Mutating an antibody Fv against an anti-sigma factor antagonist

The target is an anti-sigma factor antagonist from Succinatimonas, possibly a single domain of it: MKITPENFEKYTILTVEGRVDATTAETFYTQTAEFLEKDNKPLLLDFSNLEYISSAGLRSVLKIAKNCQTKHLFFACFALQKPVADVFKFSGFNTIIKIFADKDSAIASLTC

The starting binder is an antibody Fv: VH: QVQLQESGPGLVKPSETLSLTCTVSGYSSDSMAWLNWIRQPFGKGLEWMGYILQEEITRFNPSLKNRVTISRDTSKNQFSLKLSSVTAADTAVYYCARRDIDTPMEYWGQGTTVTVSS VL: DIQMTQSPSSLSASVGDRVTITCRASQDIDNLLNWYQQKPGKAPKLLIYYTSNLQSGVPSRFSGSGSGTDYTFTISSLQPEDIATYFCQQVYRLPLTFGGGTKLEIK

A model of the two together, with the target as the first chain:
Amino acid sequence: MKITPENFEKYTILTVEGRVDATTAETFYTQTAEFLEKDNKPLLLDFSNLEYISSAGLRSVLKIAKNCQTKHLFFACFALQKPVADVFKFSGFNTIIKIFADKDSAIASLTC
Amino acid sequence: QVQLQESGPGLVKPSETLSLTCTVSGYSSDSMAWLNWIRQPFGKGLEWMGYILQEEITRFNPSLKNRVTISRDTSKNQFSLKLSSVTAADTAVYYCARRDIDTPMEYWGQGTTVTVSS
Amino acid sequence: DIQMTQSPSSLSASVGDRVTITCRASQDIDNLLNWYQQKPGKAPKLLIYYTSNLQSGVPSRFSGSGSGTDYTFTISSLQPEDIATYFCQQVYRLPLTFGGGTKLEIK
């Protein structure tokens, strides 16, 4: 599991590669939380190279969402591969996490 | 095996706060679940009131005009509903429900009737 | 809010009949639609989740289908124990919303 940051003036994109499972979910959370605390900007997760997410990974996404909510920061995920999109859909996370088809859609949603 | 039970006063005076607790038994896993409150006025349909998830993420039905609070006590396997400033229109059967994230299983309490009357 | 228009509001049928109930969503809900059975004095029971998936322990005479905005619930051969009110629910966006219900009676 690898996280690559792109820091823009008005938001941060984190590209997440590989698997977020029981062995990597804590690392995923702690690294993401560090960027969020340091930059204190809207956060977008690029899931285009995320191959798998477990319930432990969903718990980490939930913690990140709560951190953003507490800070009044926009948070979204985009470009989910079908298997991962199905996990979000069937877990009910589609009702709580903003999910976009691509990067451009996610960035456009930052307007205001 | 998983069982939900609503508890709380069956009668509430207008303008007061309705307060209910749902106790979840037969399941003590730390797995994530959607913990919902749903109500059904007599002879009417079902209305979703809101839910709470693991990290105290809550969402509420906007139709309730910010009168609703949902909270959780994980040490007691309980979650609670508060509905402020009640009127006769809030008279209903109130249900709690649990939906596990990991499985397509949904569990409902038996319901408790709350009457708003002086 | 996504409105769920359920029809008919009531239905009377004979044992053995094929029963069909429909729900129309005010917008595409991506097959995120559940069907519930509620018997008098009881809590709703989930029968079908995500359009067509039968919940464990639910008889095979119950089925669901549909896509986009239009969804159908079917009982292939009505049984006496199927007397209930049936509700659809969308779980695509908040607030979660239910159809108005269909009260099913046996002639």

Binder residues carry the prefix H: or L: for the heavy or light chain and are numbered sequentially along each. Residues without a prefix are the target's. The site is mostly helical: hydrophobic L58, L62, F90, F93 and I96 lie among charged R59, K63, K66 and K89, with G92 in a loop. All structures and binding outcomes here are computer predictions, not measurements. Each candidate is built on the baseline, the best design so far, and compared with it.

When D to S at position H:30 is introduced, the predicted complex is about as tight as before. This CDR-H1 aspartate makes a backbone hydrogen bond with R59, whereas serine has no lasting contact. H:Y51 also loses its bond to the T95 backbone. Neither bond seems essential, and the baseline stays.

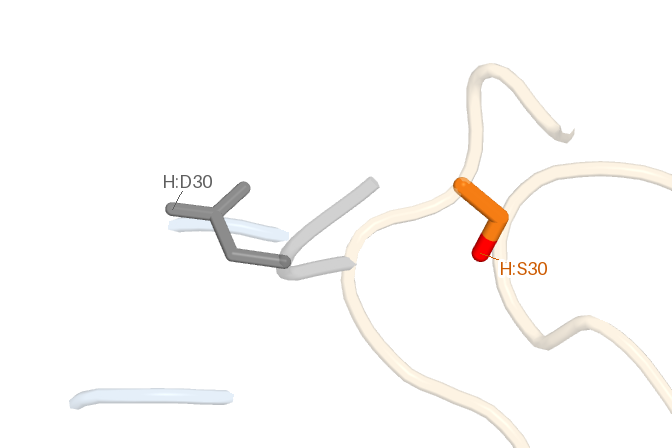
D to S at H:30, with the old binder overlaid on the new pose, old side chain gray and new orange; target residues, blue in close-ups, are too distant to appear. Throughout, dashed lines are the polar contacts of just the one model drawn; a bond that most other predictions lack is treated as absent in the text.

Versus the baseline, Y to W at position L:50 is predicted to bind about equally well. In CDR-L2, tyrosine lies against F90 and hydrogen-bonds to its backbone. Tryptophan keeps only the packing, and the H:Y51 bond to the T95 backbone again disappears. The larger ring is not adopted.

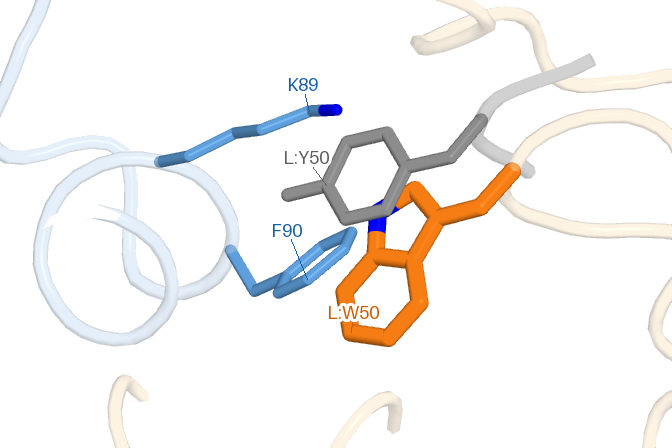
Y to W at L:50, beside K89 and F90.

Changing Y to S at position L:50 likely makes the binder neither tighter nor looser. Serine also touches F90 and gives up the same hydrogen bonds as tryptophan. With such different sizes tolerated, this position appears undemanding. Tyrosine stays.

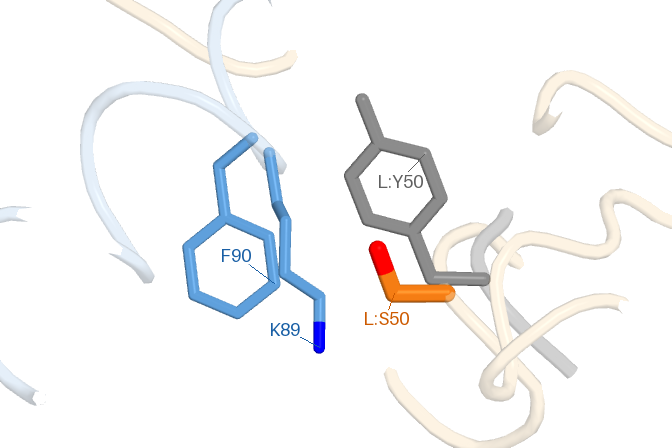
Y to S at L:50, beside K89 and F90.

With E to F at position H:55, the modelled complex is tighter. The CDR-H2 glutamate rests on L62 and K63 without forming a salt bridge. Phenylalanine keeps both contacts and reaches R59 and K66, although H:L53 and H:I101 lose touch with F93. Arginine and lysine have long hydrocarbon stems, which probably join L62 in offering the ring a nonpolar surface. This candidate becomes the baseline.

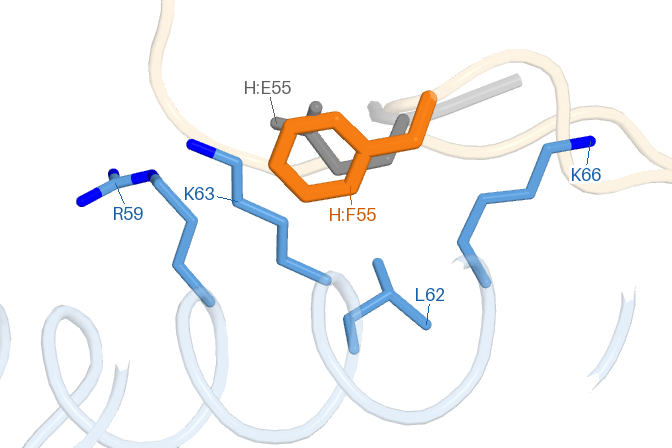
E to F at H:55, among R59, L62, K63 and K66.

Against that baseline, I to V at position H:101 is expected to bind about as well. Shortening this CDR-H3 side chain by one carbon trades contact with S91 for contact with F93, apparently an even exchange. Isoleucine is retained.

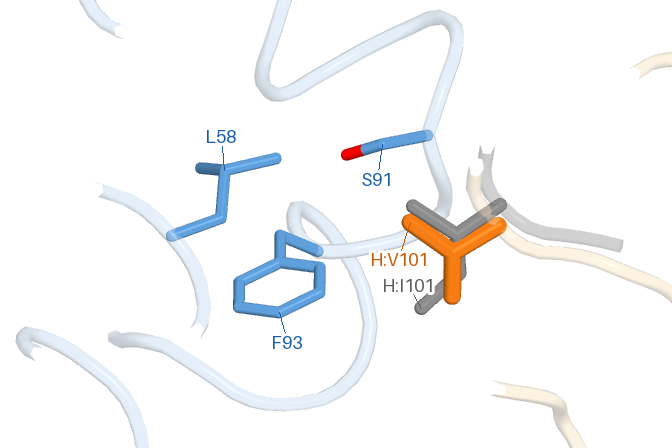
I to V at H:101, near L58, S91 and F93.

Mutating D to L at position L:30 likely gives a looser binder. The CDR-L1 aspartate engages K89 through a salt bridge, a backbone hydrogen bond and packing, while leucine only grazes it. This lysine seems to favor an opposite charge over a hydrophobic partner, and the mutation is dropped.

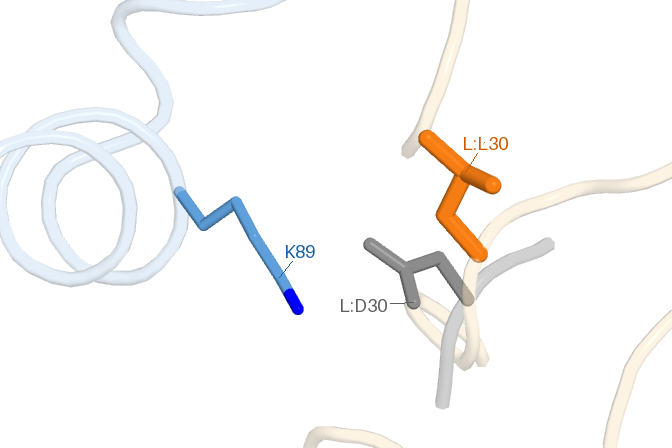
D to L at L:30, beside K89.

When M to L at position H:32 and W to F at position H:34 are introduced together, the predicted complex is tighter. In CDR-H1, methionine touches L58, R59 and F93, and leucine keeps only R59. Tryptophan bonds to the S91 backbone and contacts G92, F93 and I96, while phenylalanine keeps only G92. H:I101 regains F93, but these mostly reduced contacts do not explain the gain, and neither mutation can be credited alone. Both enter the baseline.

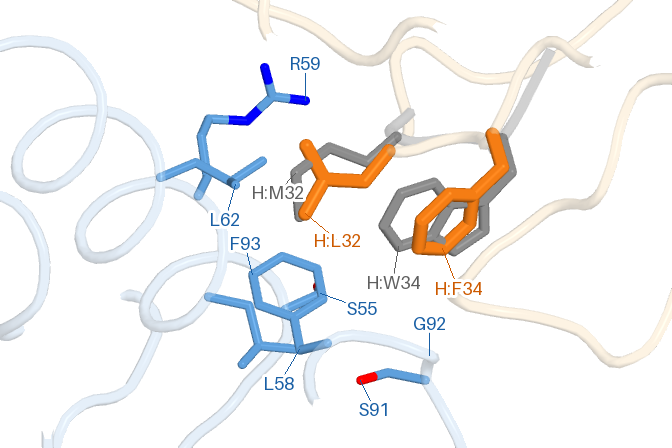
M to L at H:32 and W to F at H:34, with S55, L58, R59, L62, S91, G92 and F93.

Versus the updated baseline, P to Y at position H:104 is predicted to bind better. The CDR-H3 proline has no stable contact, whereas tyrosine reaches F90 and S91. Elsewhere, H:F34 meets F93, L:L32 meets N94 and framework residue L:Y49 meets F90. Backbone hydrogen bonds are lost between H:R59 and I96, L:D30 and K89, and L:Y50 and F90. Better enclosure of the F90 ring plausibly outweighs those losses, and the tyrosine is carried forward.

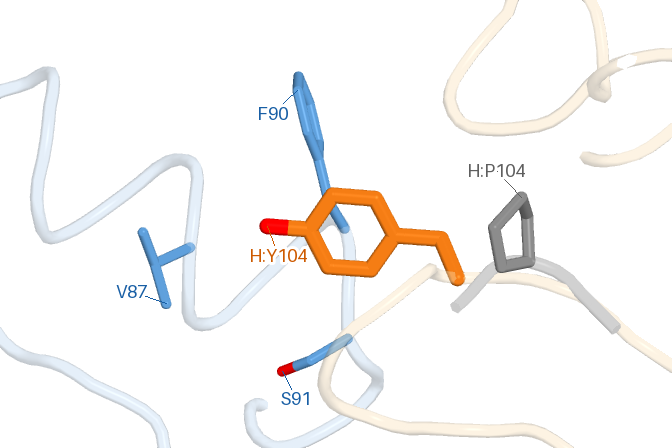
P to Y at H:104, near V87, F90 and S91.

Combining F to D at position H:55 with L to N at position L:32 likely loosens binding. Aspartate gives up the ring's broad packing and a backbone hydrogen bond with K66, only brushing L62 and K66. Asparagine, in CDR-L1, scarcely reaches K89 and N94, which leucine lies against. H:L32 also loses L58, which it touches in the current baseline. Either polar replacement could be responsible, and neither is kept.

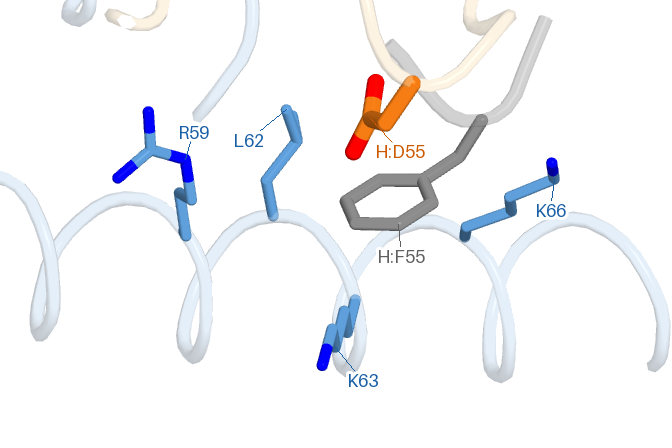
F to D at H:55, with R59, L62, K63 and K66.

With S to G at position H:31, the computed complex is essentially as tight. This CDR-H1 serine only skims R59, so glycine's lack of contact probably costs little. The baseline is unchanged.

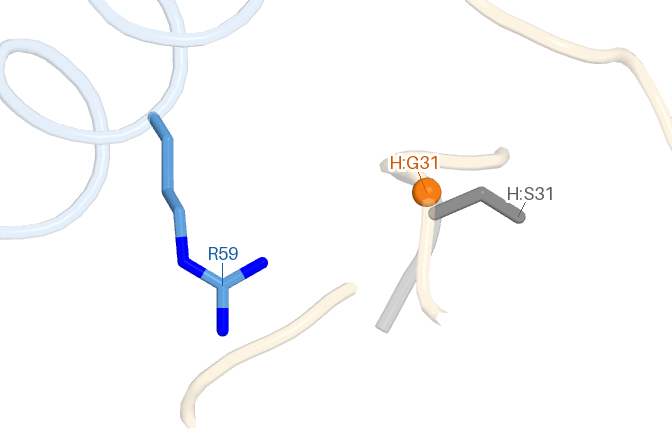
S to G at H:31, near R59.

Compared with the baseline, L to I at position H:53 plus I to P at position H:57 is predicted to bind worse. Within CDR-H2, the new isoleucine keeps L62 and adds F93, but proline exchanges L62, K66 and I96 for Q69. H:Y51 also loses I96, and H:F55 loses its packing on K66. Proline's short, rigid ring is the likelier cause, though the pair does not isolate it. Both are discarded.

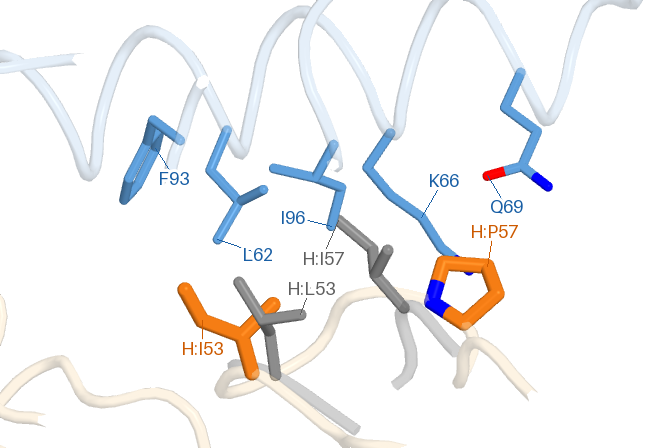
L to I at H:53 and I to P at H:57, with L62, K66, Q69, F93 and I96.

Substituting F to I at position H:55 likely yields a looser binder. Isoleucine holds L62 and K66 but misses R59 and K63. The backbone bond with K66 passes to H:E56, and H:L32 shifts from L58 to L62. Hydrophobicity alone seems insufficient without the ring's breadth, so phenylalanine stays.

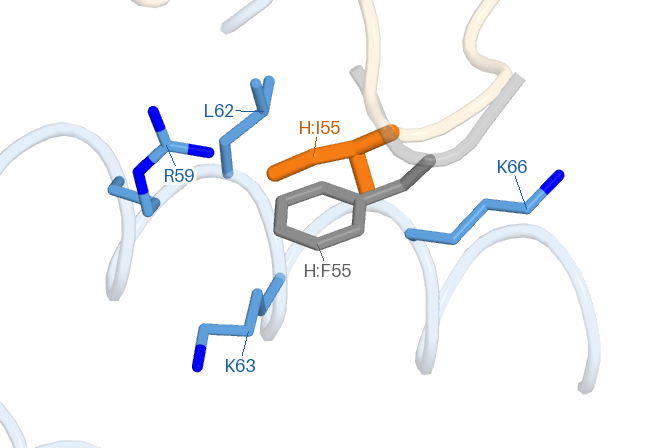
F to I at H:55, among R59, L62, K63 and K66.

When R to G at position H:99 and Y to P at position H:104 are introduced, the predicted complex is far weaker. Neither CDR-H3 replacement holds the target, so arginine's bond to the F90 backbone and tyrosine's packing on F90 and S91 both vanish. H:L32 and H:I101 lose packing too, although H:R59 and L:D30 recover backbone bonds. Restoring proline undoes an earlier gain, and glycine may add to the cost by making the loop more flexible. The pair is rejected.

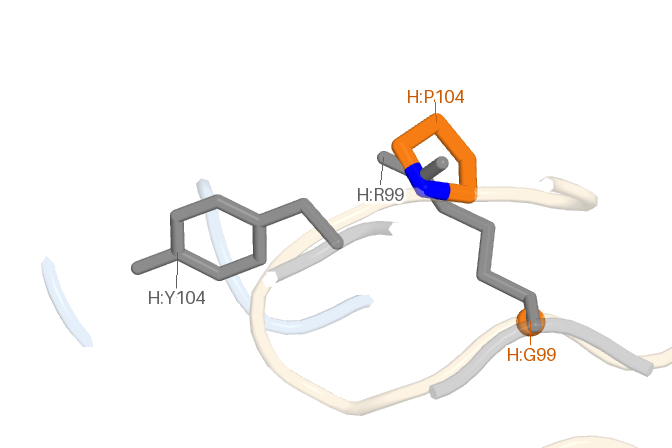
R to G at H:99 and Y to P at H:104, with the old binder overlaid on the new pose and no target residue near enough to draw.

Versus the baseline, F to A at position H:55 is expected to bind worse. Alanine sustains none of the ring's contacts, and a new contact between H:L53 and F93 apparently cannot compensate. A methyl group is probably too small for this patch, and the baseline stands.

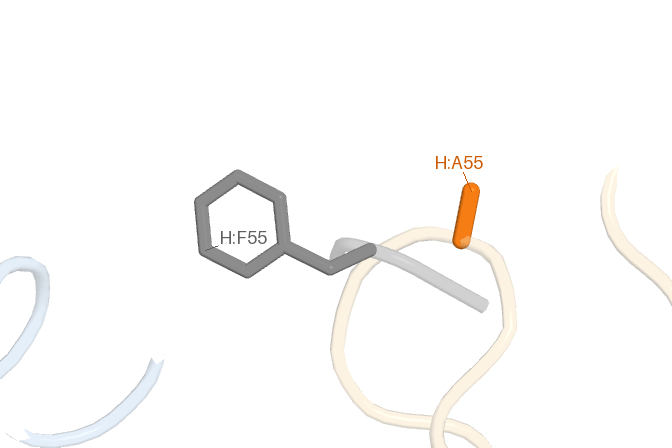
F to A at H:55, with the old binder overlaid on the new pose and no target residue in range.

The mutation R to W at position H:99 likely leaves binding about the same. Tryptophan, also a hydrogen-bond donor, bonds to the backbone of S91 instead of F90. Some packing by H:Y104, L:L32 and L:Y49 is lost. The positive charge therefore seems dispensable, but with no gain, arginine remains.

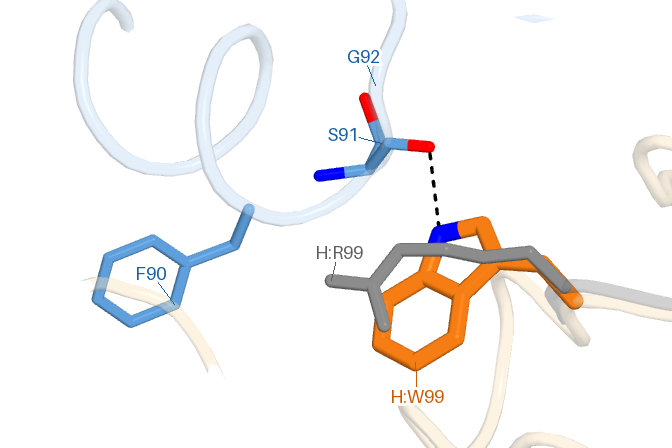
R to W at H:99, beside F90, S91 and G92.

With E to D at position H:56 and Y to L at position H:104, the modelled complex is about equally tight. Either acid in CDR-H2 makes only slight contact with K66, and leucine covers F90 and S91 as tyrosine does. H:D102 gains packing on S55, while H:F55 loses its backbone bond with K66. This suggests that H:104 needs nonpolar bulk more than a ring. Neither change is adopted.

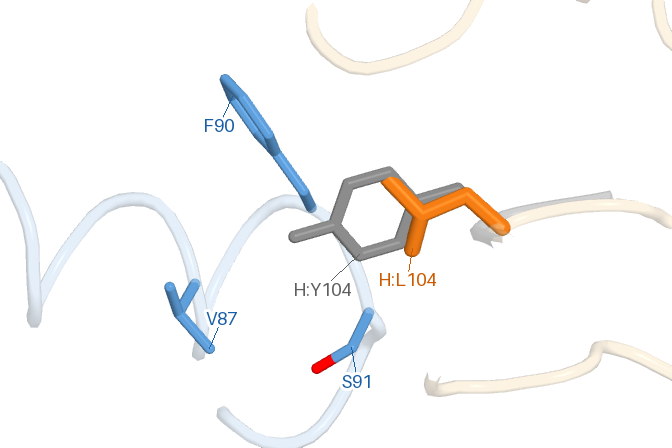
Y to L at H:104, near V87, F90 and S91.

Relative to the baseline, L to T at position L:94 is predicted to bind similarly. The CDR-L3 leucine rests against T95, which threonine hardly reaches. That contact appears to contribute little, and leucine stays.

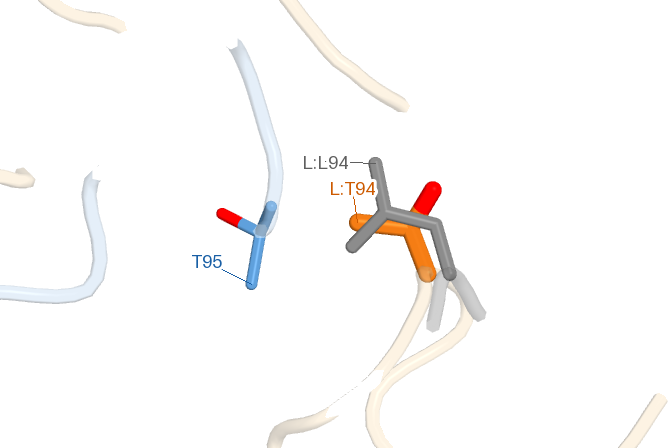
L to T at L:94, beside T95.

Changing Y to R at position H:104 likely makes the binder looser. Arginine does not settle on F90 and S91. L:L32 loses N94 and L:Y50 loses K89, while H:L53 and H:R59 gain contacts with I96. A flexible, charged side chain seems a poor match where tyrosine and leucine both pack, so it is not kept.

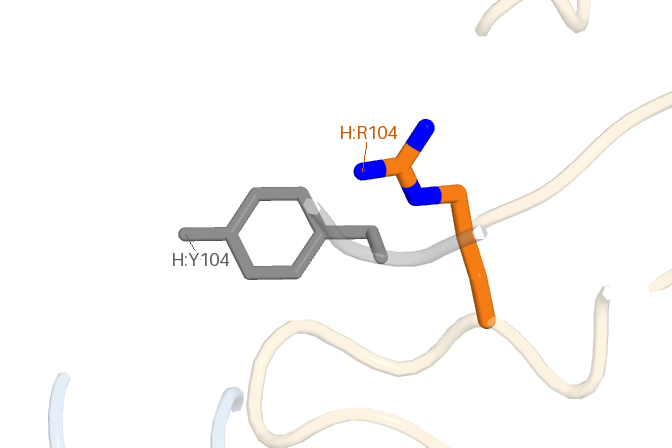
Y to R at H:104, with the old binder overlaid on the new pose and no target residue close enough to show.

The best design overall carries H:L32, H:F34, H:F55 and H:Y104. It is predicted to bind far better than the start, with a confidently modelled interface.

Its sequence is: VH: QVQLQESGPGLVKPSETLSLTCTVSGYSSDSLAFLNWIRQPFGKGLEWMGYILQFEITRFNPSLKNRVTISRDTSKNQFSLKLSSVTAADTAVYYCARRDIDTYMEYWGQGTTVTVSS VL: DIQMTQSPSSLSASVGDRVTITCRASQDIDNLLNWYQQKPGKAPKLLIYYTSNLQSGVPSRFSGSGSGTDYTFTISSLQPEDIATYFCQQVYRLPLTFGGGTKLEIK

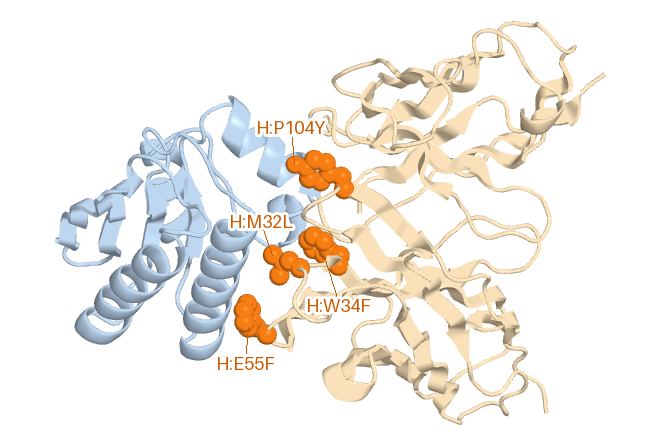
The final complex, with the target pale blue, the binder pale orange and the side chains that differ from the start as orange spheres.

The predictions favor broad nonpolar coverage of two patches on this target. The surface formed by R59, L62, K63 and K66 prefers phenylalanine at H:55 to smaller or acidic residues, despite its positive charge. F90 and S91 favor a bulky, uncharged side chain at H:104, either tyrosine or probably leucine. Between the patches, H:L32 and H:F34, favored as a pair, cover L58, G92 and F93, while H:I57 spans L62, K66 and I96. Charge appears useful at K89, opposite the aspartate at L:30, and H:99 accepts either arginine or tryptophan as a hydrogen-bond donor to the target backbone.

The tested substitutions at H:30, H:31, H:101, L:50 and L:94 make little predicted difference. The predictions argue against shrinking H:55, placing proline or arginine at H:104, or replacing the L:30 acid with leucine. Proline at H:57, glycine at H:99 and asparagine at L:32 also deserve caution, though each appears only alongside another mutation.